Interviewer: The target is an antibiotic biosynthesis monooxygenase from Pseudoroseomonas, possibly just one domain of it: MLHVIAEFTARPGQEEALRQALEEVLAPTRAEDGCHEYTLLGDAARPGHLILRETWRDDAALDAHFGQPHMKRLIARFDALLAAPPAIHRLRELG

The starting binder is this nanobody: QVQLVESGGGLVQAGGSLRLSCAASGRTLITAVMAWFRQAPGKEREFVAAVFRDGDTDYADSVKGRFTISRDNAKNTVFLQMNSLKPEDTAVYYCAASVLPDFPRKSDFLQYWGQGTQVTVSS

Structure prediction before any mutation:
Amino acid sequence: MLHVIAEFTARPGQEEALRQALEEVLAPTRAEDGCHEYTLLGDAARPGHLILRETWRDDAALDAHFGQPHMKRLIARFDALLAAPPAIHRLRELG
Amino acid sequence: QVQLVESGGGLVQAGGSLRLSCAASGRTLITAVMAWFRQAPGKEREFVAAVFRDGDTDYADSVKGRFTISRDNAKNTVFLQMNSLKPEDTAVYYCAASVLPDFPRKSDFLQYWGQGTQVTVSS
């Protein structure tokens, strides 16, 4: 199992647009081969700081995910929506 | 619309050096990685080098030790210092960039591309 935490920081004024853009990929991502969890979380203290909590079968499944049409469309919008590149952490369970 | 523009190509003798640069035109571009690719006539485009926003680098085995990639985040510019050039390095060199740090070696995942600059290394 590959665990992922992906963090997104919206440009000022783009918080709702970023949330909607990330919401649009939830259903198609959850339907991908090897996606076990894909959950959008909001930071309660910071409305423009959003987190995807994900679980994938392996690195290959996650790699294939970034090539999906819904993800390519999302990534093309990041320059307008994000204040900085996303922080994406590939993790293994230790406890 | 963001466009990458390469410069610094030209003709050089084997053993010589060239420095390529590439800058984004238009508005400020957020990038996690900037990269150089090259394409020789009749061959597929191949990865040369990448530099990440934090300064980490990745090089193709064929250029390791001879080429150095660097970036200036404030100017949104990437450079490729090419030393000890060989005729086999002759190609059109393309600048590329992505907002994601993943897959700098896979051209399909790089969002922004330049039009290329010719590098010719004579024997």

Which part of the target are we looking at?

Designer: The site spans helical residues D63, F66, G67, K72, I75, F78 and D79, strand residues I88 and R90, and loop residues R11 and L82 through P86. Numbering is sequential along each chain, without an antibody scheme. All structures and binding effects here are predictions from modelled interfaces, not measurements. The starting nanobody, our first parent sequence, has no reliable pose.

Interviewer: What do L29M and I30G do in the binder's CDR1?

Designer: The mutant ranks lower. Methionine is more flexible than leucine, and glycine removes a side chain, but neither version docks convincingly, so contacts cannot explain the loss.

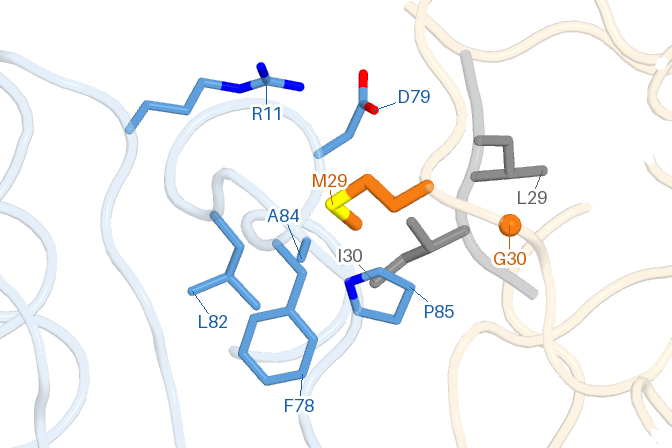
L29M and I30G near target F78, D79 and L82, with the old binder laid onto the new pose: old side chains gray, new ones orange, target residues blue. In every panel, a dashed line is a polar contact in that particular model; the text counts only contacts that most of the models share.

Interviewer: And I30W with F109S in CDR3?

Designer: Predicted binding is reduced. One loop gains an aromatic ring and the other loses one, with still no dependable pose to interpret.

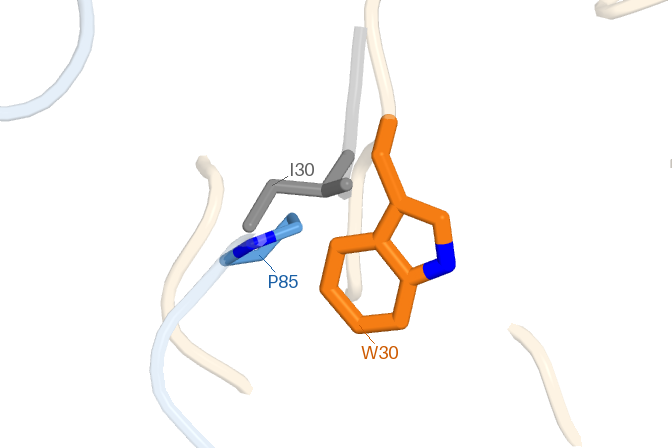
I30W near target P85, with the old binder laid onto the new pose.

Interviewer: How about L29K and A32F, both in CDR1?

Designer: That is a predicted loss. Adding charge and bulk leaves the placement uncertain, and the starting sequence stays the parent.

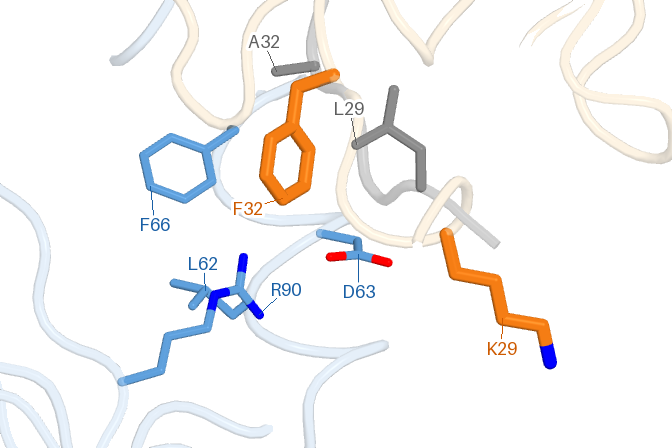
L29K and A32F near target D63, F66 and R90, with the old binder laid onto the new pose.

Interviewer: What about F103R and F109L in CDR3?

Designer: Predicted binding is improved, and this becomes the parent sequence. A credible pose appears, in which both new residues rest against target D63. R103 forms a salt bridge with that aspartate, though it also lies against the like-charged target R90. Either the charge pairing or the removal of bulky rings could help the loop settle.

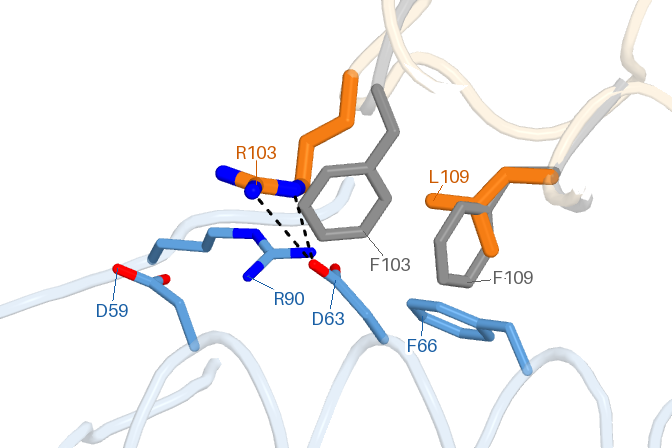
F103R and F109L near target D63, F66 and R90, with the old binder laid onto the new pose.

Interviewer: What happens with I30N and D102N?

Designer: The mutant ranks far lower and loses its defined pose. In the parent, I30 lies along target L82 through P85, its backbone hydrogen-bonded to target D79, while D102 in CDR3 pairs with target R90. Asparagine is a polar replacement for the first and cannot form the second's salt bridge, so either could be responsible.

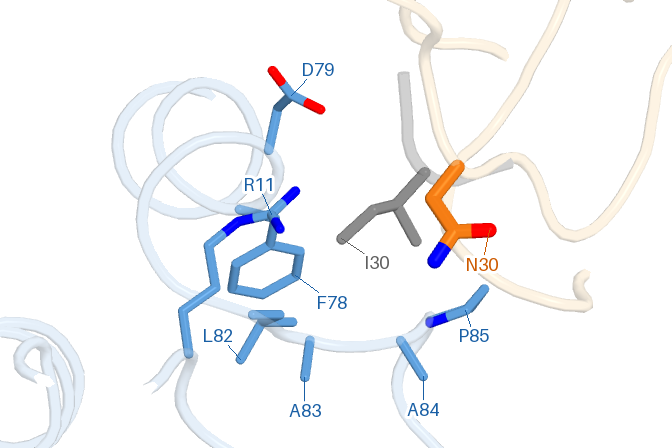
I30N with target D79 and L82 through P85.

Interviewer: And T31I in CDR1 with L100E in CDR3?

Designer: A large predicted loss, with no trustworthy pose. T31 only grazes target P85, whereas L100 nestles against target F66, I75 and I88. Burying a carboxylate among those hydrophobic groups is the likelier problem, though the mutations come together.

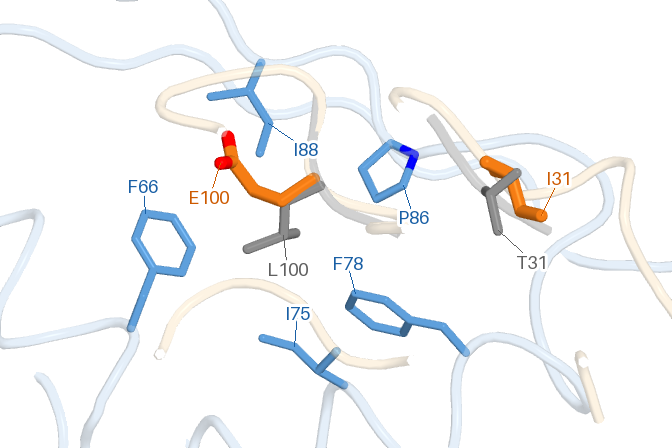
T31I and L100E with target F66, I75, F78 and I88.

Interviewer: Suppose I30G is paired with L109F?

Designer: It ranks lower. G30 gives up the isoleucine's packing on the target loop and the backbone bond, barely reaching target D79. F109 adds target F66 to its D63 contact, binder L29 moves onto target A84 and P85, and R103 pairs with target D59. These additions apparently fail to compensate.

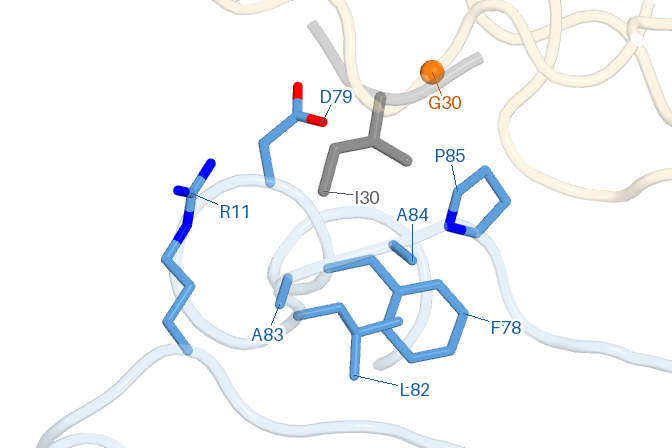
I30G with target D79 and L82 through P85.

Interviewer: What of R27H and A32W in CDR1?

Designer: Predicted binding is sharply reduced, and the pose becomes uncertain. The parent's R27 only brushes target D79, while A32 sits against target P85. Tryptophan may be too large there, but histidine also sacrifices reach and most of the positive charge.

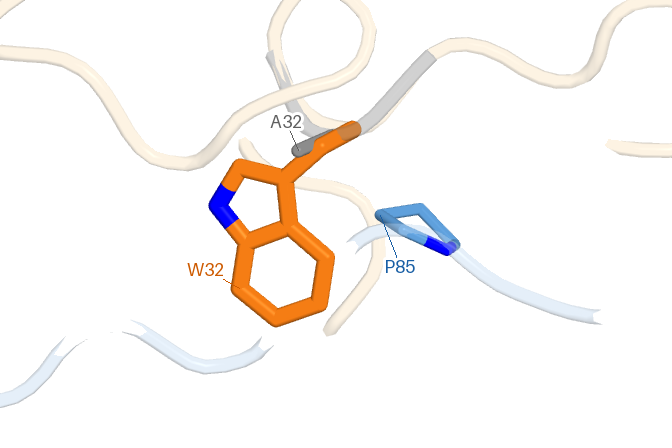
A32W near target P85, with the mutant laid onto the earlier design's pose.

Interviewer: How do L29A and D102E fare?

Designer: They give a large predicted gain and make the new parent sequence. E102 keeps the salt bridge to target R90 and now contacts target F66, despite approaching the like-charged D63. Its extra methylene may let it pack and pair at once. Position 29 trades a faint contact with target D79 for faint ones with A84 and P85.

The surroundings shift too. Binder Q1 gains a backbone hydrogen bond to target D79, and R27 comes against target R11, another positive residue. I30 loses its backbone bond, and both it and binder R53 lose their packing on target P85. Neither mutation can take sole credit.

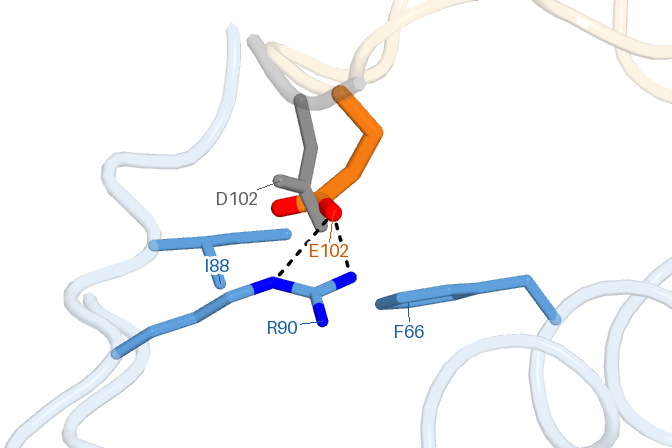
D102E with target F66, I88 and R90.

Interviewer: What about R27N with E102W?

Designer: That mutant ranks much lower. N27 retains hydrogen bonds to the backbone of target D79 and L82 and no longer meets R11, but loses arginine's salt bridge to D79. W102 covers target F66 and I88 without pairing with R90. Binder D108 also loses its salt bridge to target K72, and P101 leaves target P86 and I88. The added aromatic surface seems a poor exchange.

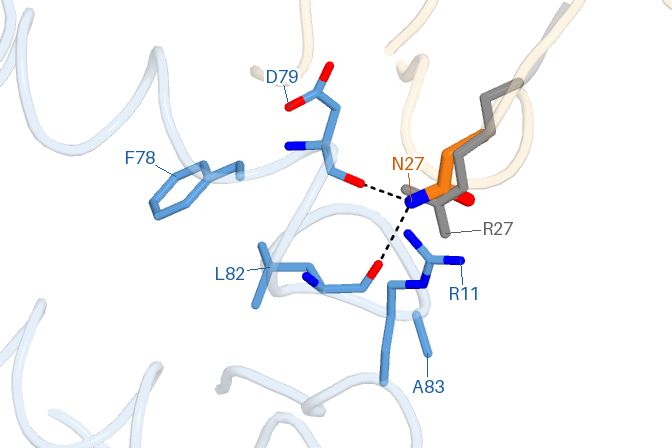
R27N with target R11, D79 and L82.

Interviewer: And I30Y with R53Y in CDR2?

Designer: The predicted loss is large, and no reliable pose remains. I30 fits against target L82 and A84, while R53 has no lasting contact. A tyrosine may crowd the target loop, though an indirect effect from CDR2 is possible.

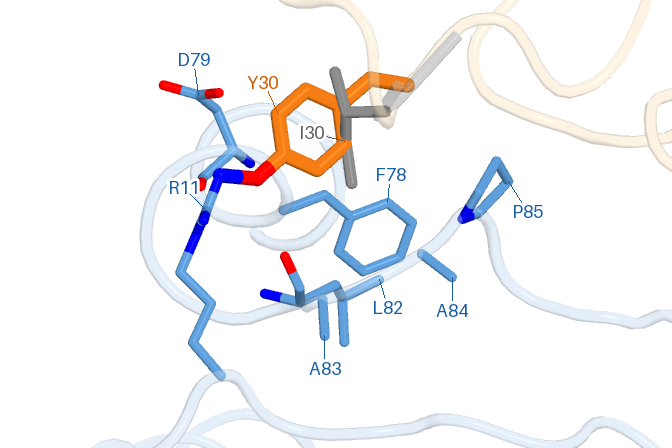
I30Y with target D79 and L82 through P85.

Interviewer: What do I30M and P101L do?

Designer: Predicted binding falls steeply, again without a settled pose. Both replacements are hydrophobic, so shape may matter here. I30 offers target L82 and A84 a branched side chain, and P101 rests on target P86 and I88 while restraining the CDR3 backbone. Both replacements are more flexible.

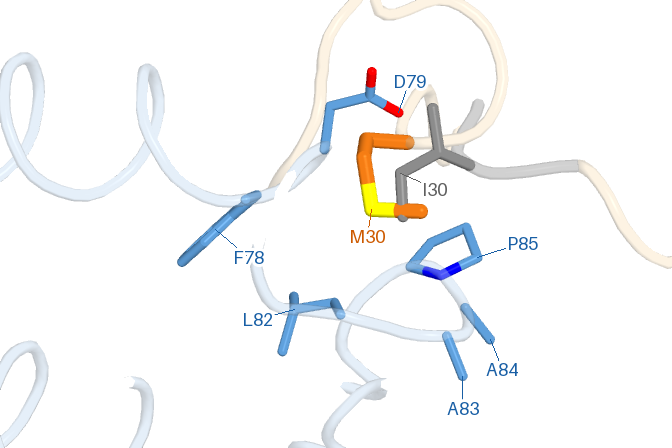
I30M with target F78 and L82 through P85.

Interviewer: How about V99F and D108S in CDR3?

Designer: The mutant ranks far lower. V99 contacts target F78, and phenylalanine extends that to I75 and D79. However, S108 scarcely reaches target K72, losing the salt bridge, and binder Y112 loses its hydrogen bond to target D79. The wider packing apparently does not repay those polar losses.

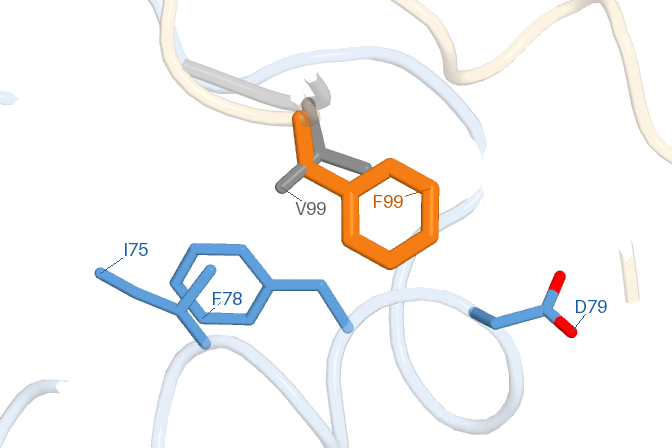
V99F with target I75, F78 and D79.

Interviewer: And E102T with L110Y, also in CDR3?

Designer: Predicted binding is reduced. T102 still touches target F66, but a hydrogen bond replaces the salt bridge to target R90, plausibly a weaker link. Position 110 makes no consistent contact either way. Binder R103 regains its pairing with target D63, while Y112 loses its bond to target D79.

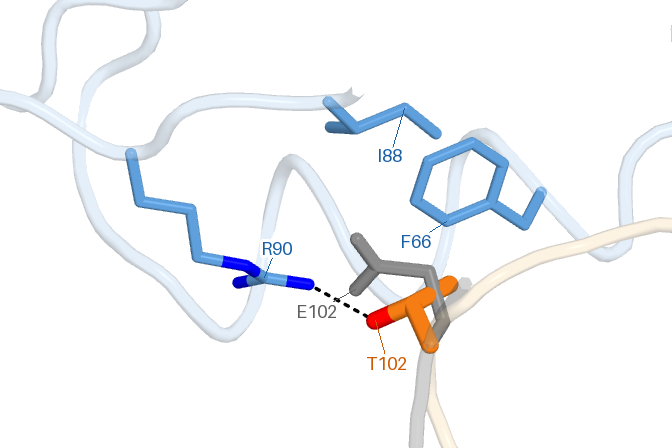
E102T with target F66, I88 and R90.

Interviewer: What comes of L100M and R103M?

Designer: A predicted gain, so this is now the parent sequence. M100 keeps leucine's contacts with target F66, I75 and F78 and also reaches P86. R103 has no steady partner in the preceding parent, whereas M103 lies against target D63 and F66. Flexible nonpolar chains probably follow this surface well, though their contributions cannot be separated.

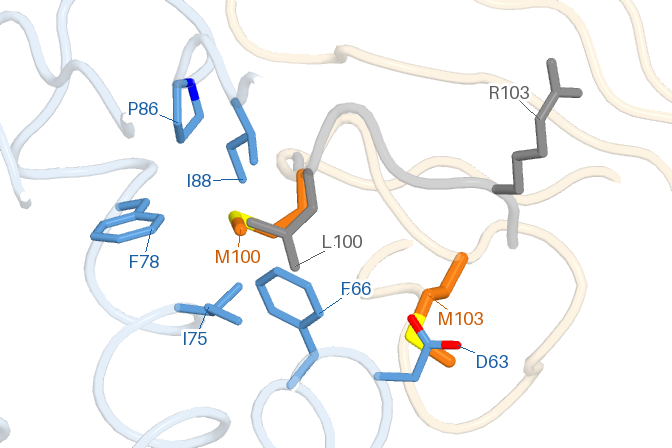
L100M and R103M with target D63, F66, I75, F78, P86 and I88.

Interviewer: What about E102M with Y112K at the end of CDR3?

Designer: It ranks much lower. M102 keeps target F66 but loses I88 and the salt bridge to R90. K112 turns tyrosine's hydrogen bond with target D79 into a salt bridge, and I30 recovers its backbone bond there, while binder Q1 loses its own. Removing the acid at 102 is a plausible cause, though the rearrangement around D79 may contribute.

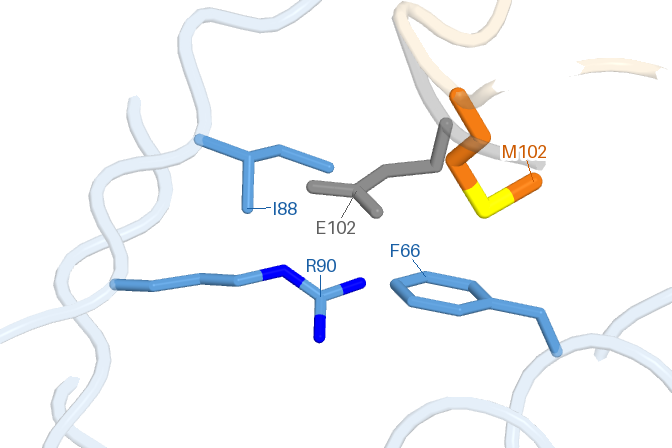
E102M with target F66, I88 and R90.

Interviewer: How do A29S and L109M compare?

Designer: Predicted binding is essentially unchanged, and the parent stays. S29 skims target A84 and P85, much as alanine skims P85, and M109 meets target F66 as leucine does. Binder I30 picks up target D79 without evident benefit.

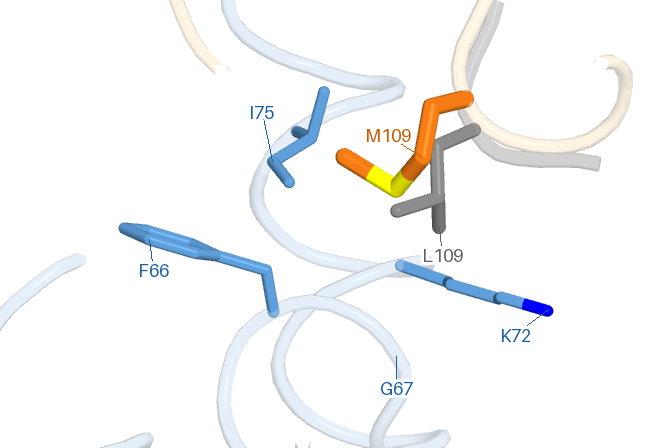
L109M with target F66, G67, K72 and I75.

Interviewer: And R53V with V99F?

Designer: Predicted binding is greatly reduced. V53 drops a marginal contact with target P85, and F99 adds target D79 to F78. Although binder Q111 gains a hydrogen bond to the backbone of target I75, I30 leaves target L82 and A84, and M100 leaves target P86. Both V99F mutants fare badly, suggesting that the ring displaces neighbouring contacts, although it never appears alone.

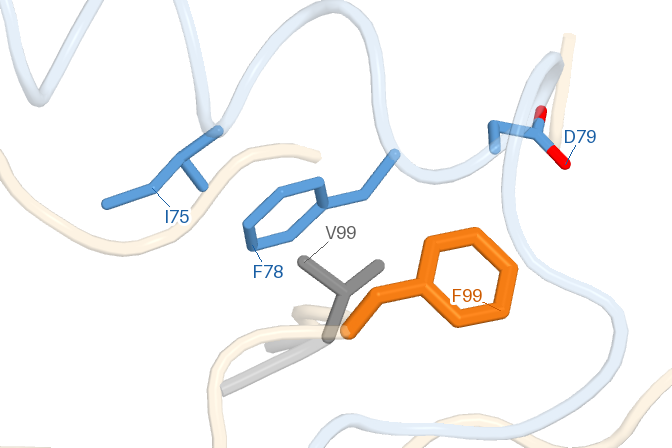
V99F with target I75, F78 and D79.

Interviewer: Which sequence comes out best overall?

Designer: The one carrying L29A, L100M, D102E, F103M and F109L, which ranks far above the start and has a confidently modelled interface: QVQLVESGGGLVQAGGSLRLSCAASGRTAITAVMAWFRQAPGKEREFVAAVFRDGDTDYADSVKGRFTISRDNAKNTVFLQMNSLKPEDTAVYYCAASVMPEMPRKSDLLQYWGQGTQVTVSS

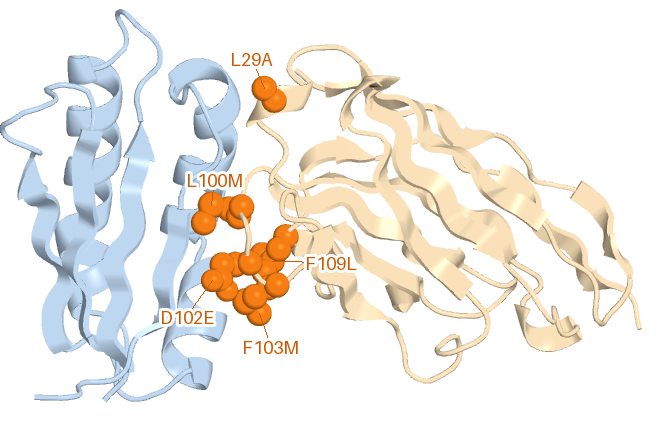
The final complex, with the target pale blue, the binder pale orange and side chains differing from the start as orange spheres.

Interviewer: So what does this target want from a binder?

Designer: The predictions favor a nonpolar CDR3 surface across target F66, I75, F78, P86 and I88. That means compact valine at binder position 99, methionine at 100 and 103, proline at 101, and leucine or methionine at 109. In CDR1, they favor I30 against target L82 and A84, with small residues at 29 and 32.

Around that surface, they favor matched charges: binder E102 with target R90, D108 with target K72, and R27 with target D79, which also hydrogen-bonds to binder Q1 and Y112. They disfavor removing the acid at 102, putting charge at 100, replacing I30, and adding large rings at 32 or 99. Since every mutant carries paired mutations, each single-position preference remains an inference.